Designing a minibinder against UPF0178 protein FB479_103163

The target was UPF0178 protein FB479_103163, from Bacillota.

Target sequence: MSKGRVLIDADACPRQALLTAQALCKELDWICLTFASYNHQIGNANHVTVDAGPQAVDMKLANETSSGDVVVTQDIGLAALILGKRAYALTPHGMVFDPERIAFHLEERNEKARYRRGGGRTKGPAARTREDDQRFSESLRFLMERGDQQ

Starting binder sequence: SDEEVIDKIFKVQEEMLKANKKLVDGDEDNEEDIKELMKLAKKMKKIIKEYDISAKEFFKYMREFYRKNKKNREKSNLLIVLFVLVFSKFNN

Modelled complex:
């Protein structure tokens, strides 16, 4: 019996983060369940292919999530739903979601949108770094070991 | 006027609390429970748009809701999660 599951939207996850998650799952005897609308980028026995459509991958992933699962996503809305199901979520850059951080990030994003409408400028997302890879690995392992609750 | 807005928001928030409890306590495929929660988030979004409520104002209203419902402290962090659902792309 596996000790837990990591669920990943493979279409939205950087390749290095996906490889890290798969390696950690193998090491810790966890299932790494991947979701995508098309399967060509994934050679994974535990894969779910989802028909194209708005939110189809997000909906399928959310429906499959159970308490104690760990979900890798950048989607703040999906992360919020996952937390509501008493599962865990983190970004591919290693930021672990919690309700307070989600609310703060949404407030910041909303203020930036209003600022841009007023003629202001904001900076887009930074490229993935080596520190991002390390933080993701450490954060994911932390959630997997805490979620195991053995 | 402010009282009217707050009453509408609190009523929908109570419904979202009930829907989330069904989702967490459910024993079966919870796709319908997720859809119900998303419908309620969309309803809240319509209220927010109708009254031009900012995210900051909405967060203030949610904190007030929690203060009035102290016996539901365990679920107060989940109400912040439901606030995020209102502002997320996951909800049509």
């Amino acid at each position: 019996m596996s000790k837990g599951r990591v669920l990943i939207d493979a279409d939205a996850c950087p390749r290095q983060a996906l490889l890290t998650a798969q390696a950690l799952c193998k090491e810790l005897d966890w299932i790494c369940l991947t979701f995508a609308s098309y399967n060509h980028q994934i050679g994974n026995a535990n894969h779910v292919t989802v028909d194209a459509g708005p939110q189809a991958v997000d909906m399928k992933l959310a429906n499959e999530t159970s308490s104690g699962d760990v979900v890798v996503t950048q989607d703040i809305g999906l992360a919020a739903l996952i937390l509501g199901k008493r599962a865990y979520a983190l970004t591919p850059h290693g930021m672990v979601f919690d309700p307070e951080r989600i609310a703060f990030h949404l407030e910041e994003r909303n203020e930036k949108a209003r600022y841009r409408r007023g003629g202001g400028r904001t900076k887009g997302p930074a490229a993935r770094t080596r520190e991002d890879d390390q933080r993701f690995s450490e954060s994911l392992r932390f959630l997997m070991e805490r979620g195991d609750q053995q | 006027s402010d009282e009217e807005v707050i009453d509408k928001i609190f009523k929908v928030q109570e419904e979202m609390l009930k829907a989330n409890k069904k989702l967490v306590d459910g024993d079966e495929d919870n796709e319908e429970d997720i859809k119900e929660l998303m419908k309620l988030a969309k309803k809240m979004k319509k209220i927010i748009k109708e009254y031009d409520i900012s995210a900051k104002e909405f967060f203030k209203y949610m904190r007030e809701f929690y203060r009035k419902n102290k016996k539901n402290r365990e679920k107060s962090n989940l109400l912040i999660v439901l606030f995020v659902l209102v502002f997320s792309k996951f909800n049509n």

Every structure and effect described here was predicted by a model, and none has been verified by measurement.

The first design replaced L with W at position 23, in the binder's first helix, and was predicted to hold the target far more tightly than the starting sequence. Leucine had rested against target K85. Tryptophan kept that contact, reached target A62 and L81, and hydrogen-bonded to N63. Its broad ring can cover a greasy patch while donating a hydrogen bond, which probably explains the gain. Binder M38 also met target L81, although binder D29 and E31 lost their hydrogen bonds to N63. This became the working design.

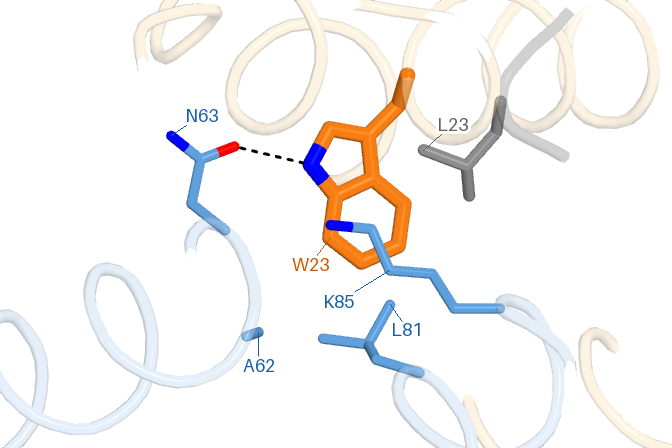
L to W at position 23 with target A62, N63, L81 and K85, showing the old side chain in gray, the new one in orange and the target's residues in blue. The close-ups each come from a single predicted structure, whose polar contacts are dashed; the discussion ignores those that don't recur across predictions.

Next came V to A at position 24, A to P at 55 and E to D at 74, and predicted affinity fell sharply. Alanine still touched target K85, as valine had. At 55, in the third helix, proline only grazed target N110, giving up a backbone hydrogen bond to it and packing against E107. In the fourth helix, the shorter aspartate lost the salt bridge to target R86. Either loss could have mattered, and all three replacements were dropped.

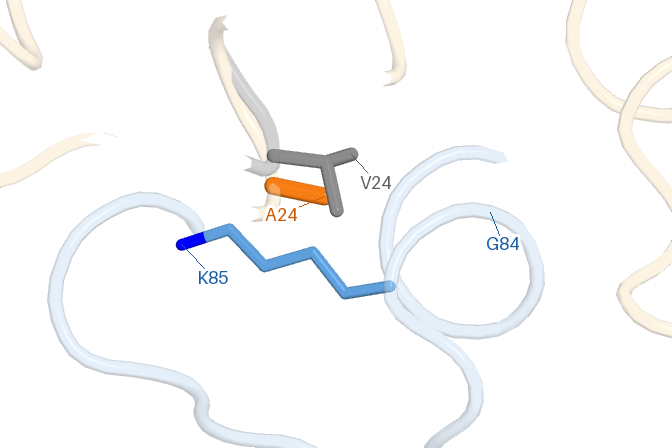
V to A at position 24, beside target G84 and K85.

Replacing I with Y at position 53 and E with W at 74 was expected to lower affinity greatly. The model could not place this binder reliably, leaving no new contacts to inspect. I53, in a loop, had only brushed target R114, whereas E74 had paired with target R86. Tryptophan cannot supply that negative charge, a plausible cost, though the tyrosine may have contributed.

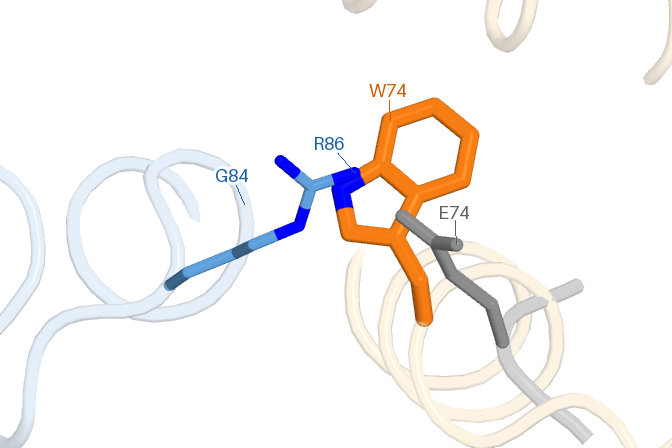
E to W at position 74, with target G84 and R86.

For V to E at position 24 with A to T at 55, the prediction was that binding went far down. Again no dependable arrangement emerged. Valine had lain against target K85, and alanine against E107 and N110. A nearby lysine might seem to invite glutamate, but much of lysine is hydrocarbon, and threonine's branch may have crowded the alanine's site. Neither explanation was tested alone.

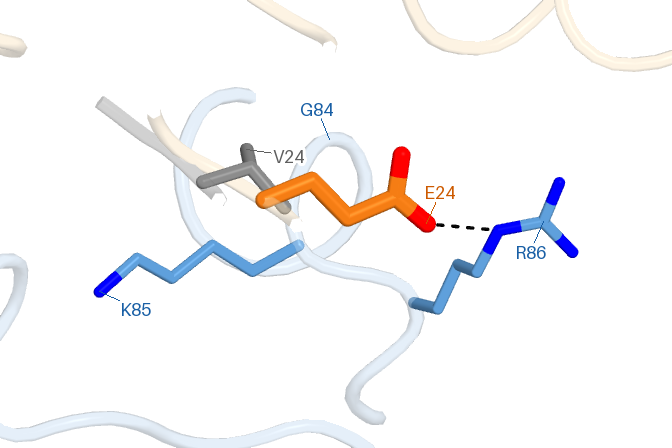
V to E at position 24, near target G84, K85 and R86.

F to L at position 83, in the fourth helix, strongly destabilized the modelled complex. Phenylalanine had packed against target A103, and with leucine the binder's position became uncertain. That lost contact hardly explains so large an effect, and the working design kept its phenylalanine.

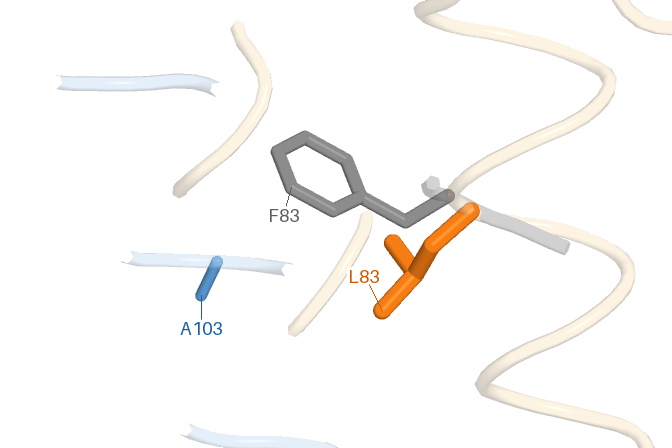
F to L at position 83, next to target A103.

After W to L at position 23, E to R at 28 and L to M at 85, the binder was predicted to hold on far more loosely than the working design, and it had no clear docking position. Loop residue E28 had made no lasting contact, while binder L85 had touched target L81. Removing the tryptophan undid the earlier gain and is the natural suspect, although the other replacements may have added to the damage.

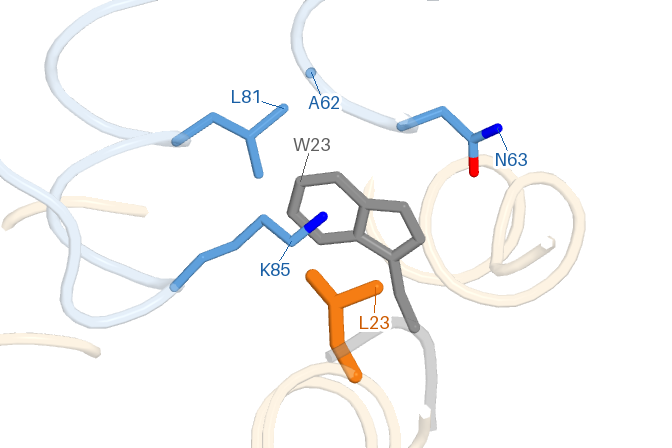
W to L at position 23, among target A62, N63, L81 and K85.

The next design changed S to T at loop position 54, and predicted affinity held steady. Serine had touched target R114 and threonine did not, suggesting that this contact was worth little. With nothing gained, serine stayed.

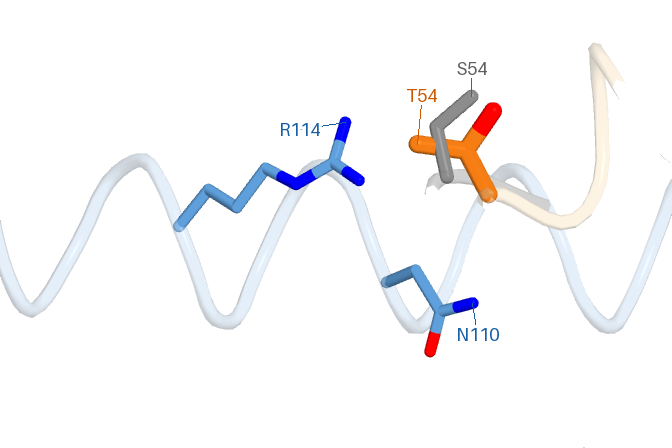
S to T at position 54, with target N110 and R114.

Together, E to L at position 31, E to D at 74 and F to T at 87 were expected to reduce affinity steeply. Leucine packed against target N63, which glutamate had barely reached, and this time aspartate kept the salt bridge to R86. Threonine traded phenylalanine's packing on target N110 for contact with L106 and a backbone hydrogen bond to R109. Elsewhere, binder M38 left target M59. Lost hydrophobic surface may have hurt, but the contacts give no clear cause. The set was discarded.

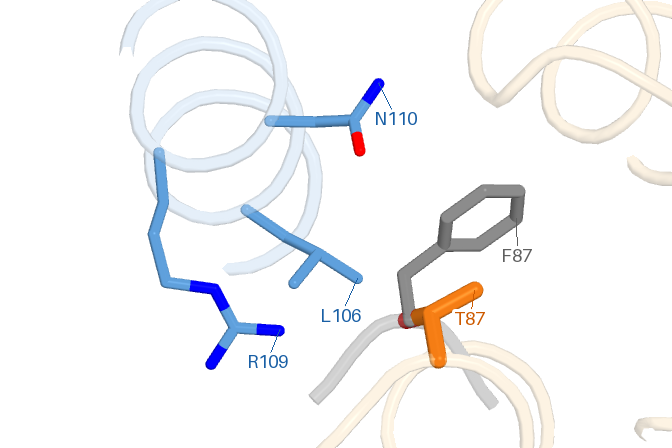
F to T at position 87, near target L106, R109 and N110.

With I to L at position 34 and V to I at 84, the forecast was that binding went up. In the second helix, isoleucine had touched target M59, and leucine extended this to N63 and L81. At 84, the larger isoleucine retained target A80, I102, A103 and L106, exchanging I76 for P99. Both replacements stayed nonpolar and probably improved the fit to these largely greasy surfaces, though their shares cannot be separated. Both entered the working design.

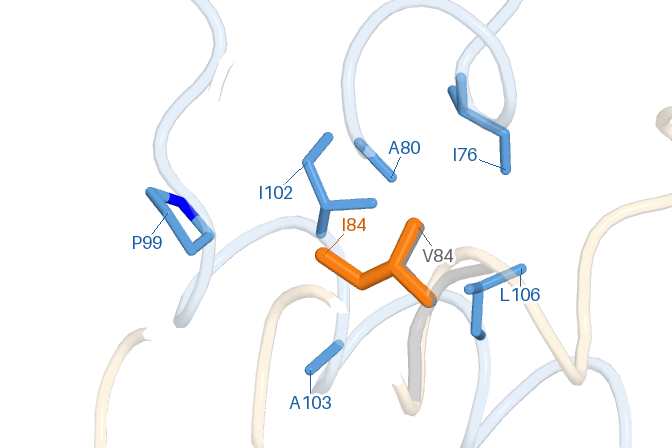
V to I at position 84, amid target I76, A80, P99, I102, A103 and L106.

E to D at position 31 with K to G at 89 destabilized the predicted complex. Aspartate formed a hydrogen bond to target N63, but binder N30 lost its own, so one partner merely displaced another. Neither residue at 89 engaged the target steadily. Glycine might have loosened that loop, but the contacts do not settle it, and neither replacement was kept.

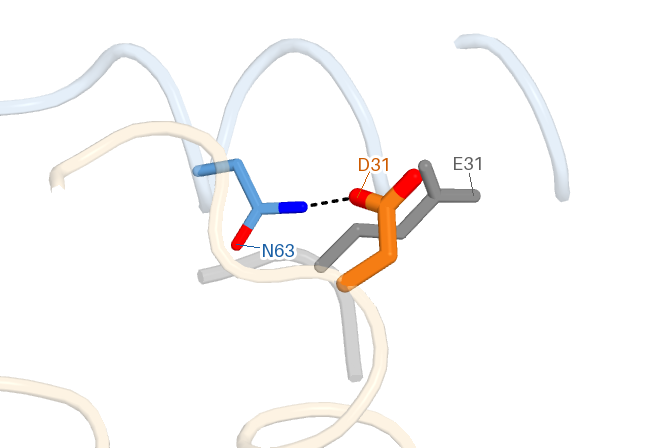
E to D at position 31, beside target N63.

After S to A at position 54, I to K at 80 and I to F at 84, the modelled grip was far weaker than the working design's, and the binder could not be positioned with any certainty. S54 had touched target R114, I80 had lain on P99 and E100, and I84 had filled the patch around A80 and I102. Lysine may have brought charge too near that nonpolar surface, or phenylalanine may have overfilled it.

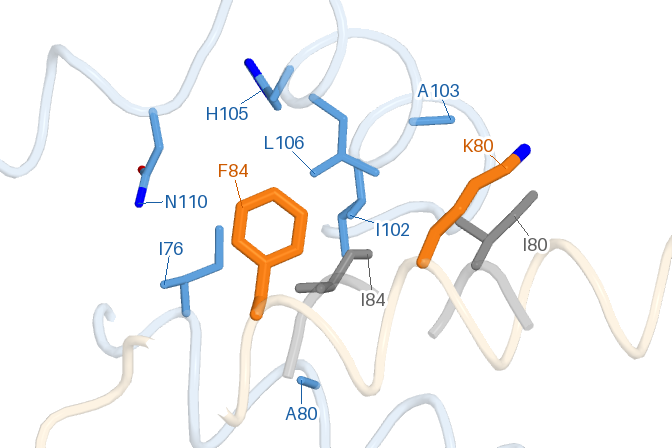
I to F at position 84 and I to K at 80, with target I76, A80, I102, A103, H105, L106 and N110.

The binder was then modified by A to K at position 55 and F to N at 87, and its computed affinity fell. Lysine scarcely met target N110, losing alanine's backbone hydrogen bond there and its packing on E107. Asparagine gave up phenylalanine's light touch on target L106 and N110. Binder D52 also let go of target R114, and binder N30 of N63. This edge of the interface seemed to have loosened, and the working design stood.

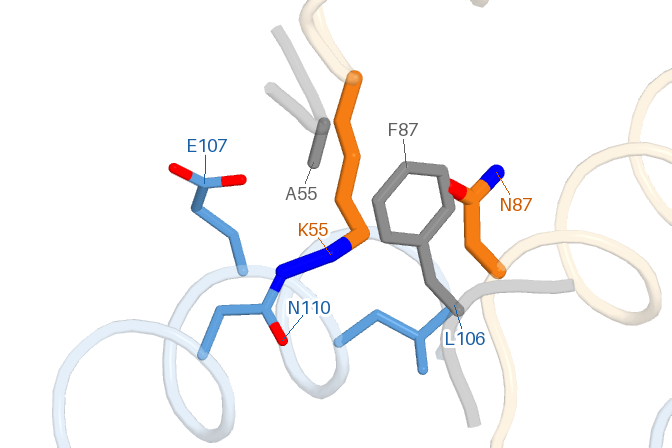
A to K at position 55 and F to N at 87, near target L106, E107 and N110.

Replacing M with L at position 38, I with T at 80 and F with T at 83 was expected to raise affinity. Leucine preserved methionine's contacts with target M59 and L81. T80 kept target P99 but not E100, and T83 no longer reached A103. Meanwhile binder F59, in the third helix, settled onto target A103, L106 and E107, and binder D52 and S54 released R114. Perhaps removing the ring at 83 made room for F59, but leucine alone there had fared badly, so shrinking that residue cannot be the whole explanation. All three replacements joined the working design.

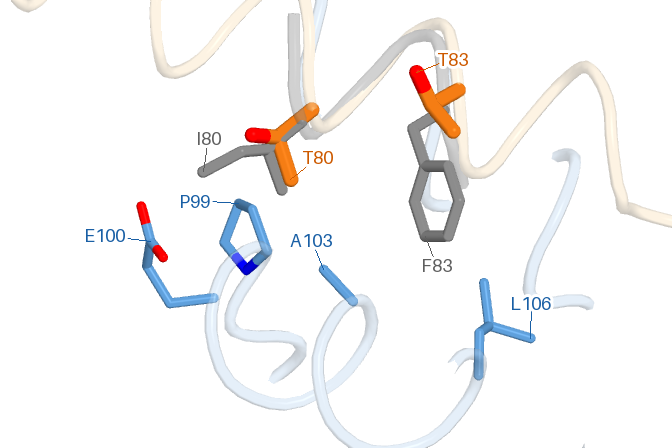
I to T at position 80 and F to T at 83, with target P99, E100, A103 and L106.

For L to K at position 78 with T to F at 83, the prediction put binding far down. Lysine lost leucine's faint contact with target G84. The restored phenylalanine reclaimed target A103, while binder F59 lost A103 and L106, and binder L38 lost L81. Binder D52 regained its salt bridge to target R114, and A55 its hydrogen bond to N110, without rescuing the design. This fits competition between the two rings, although the lysine could also have disturbed the fourth helix. Both replacements were dropped.

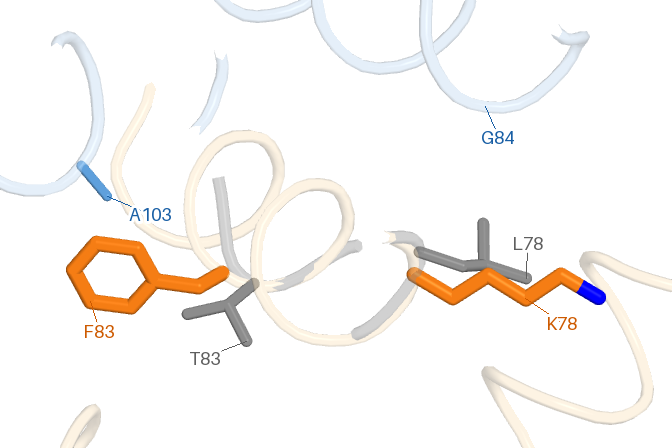
T to F at position 83 and L to K at 78, with target G84 and A103.

D to N at position 25, in the first helix, left the modelled complex about as stable as before. Neither side chain made lasting contact with the target, which probably explains why removing the charge mattered little. Aspartate was retained.

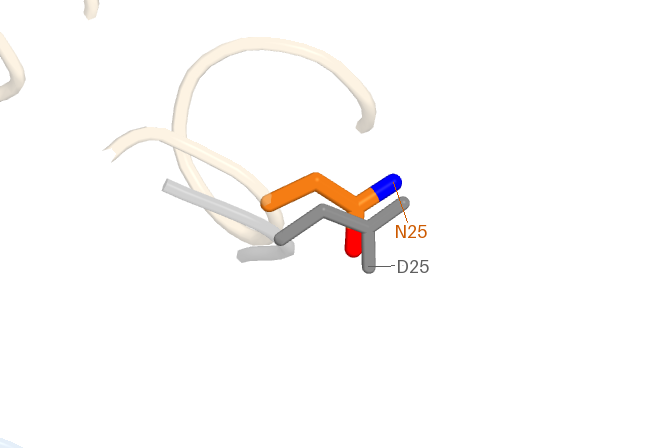
D to N at position 25, with no target residue close enough to be drawn.

After A to P at position 55, the binder was predicted to hold on about as tightly as the working design. Proline packed against target N110 just as alanine had. This hints that the earlier design containing this proline suffered from its other replacements, though the surrounding binder had changed since. Alanine stayed.

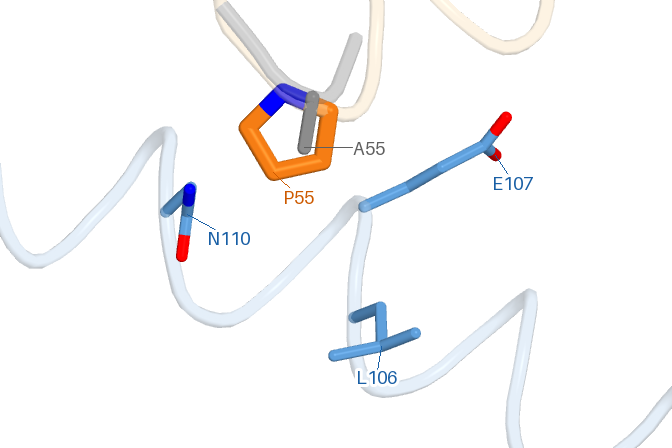
A to P at position 55, near target L106, E107 and N110.

The best design overall therefore carried L to W at position 23, I to L at 34, M to L at 38, I to T at 80, F to T at 83 and V to I at 84. It was predicted to bind far better than the starting sequence, with a confidently modelled interface.

Final binder sequence: SDEEVIDKIFKVQEEMLKANKKWVDGDEDNEEDLKELLKLAKKMKKIIKEYDISAKEFFKYMREFYRKNKKNREKSNLLTVLTILVFSKFNN

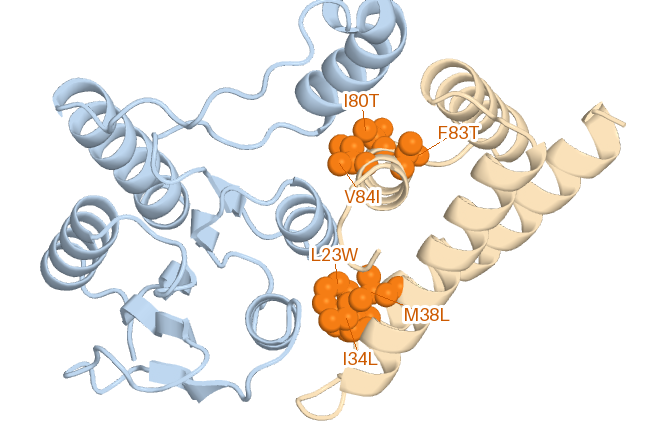
The whole final complex, with the target in pale blue, the binder in pale orange and the side chains that differ from the start as orange spheres.

For this target, the predictions favored well-fitted hydrophobic packing. The clearest preference was for tryptophan at binder position 23, covering target A62, L81 and K85 and hydrogen-bonding to N63. Leucines at 34 and 38 suited target M59 and L81. Along the fourth helix, medium-sized aliphatic residues, V81, I84 and L85, covered the surface around target I76, A80, L81, P99 and I102, while binder F90 reached target Q55, D58, G77, L78 and L81. Binder F59 lay on target A103 and L106, with threonines at 80 and 83 in the best combination. Complementary charges completed the interface, pairing binder E74 with target R86, binder K56 with target E111, and binder R63 with target E107.

The predictions argued against leucine at binder positions 23 and 83. Less certainly, because these replacements came in groups, they disfavored restoring phenylalanine at 83, an aromatic ring at 74 or 84, glutamate at 24, lysine at 55, 78 or 80, and small polar residues at 87. Polar contacts with target R114, and extra ones with N63, appeared not to be worth pursuing at the expense of packing.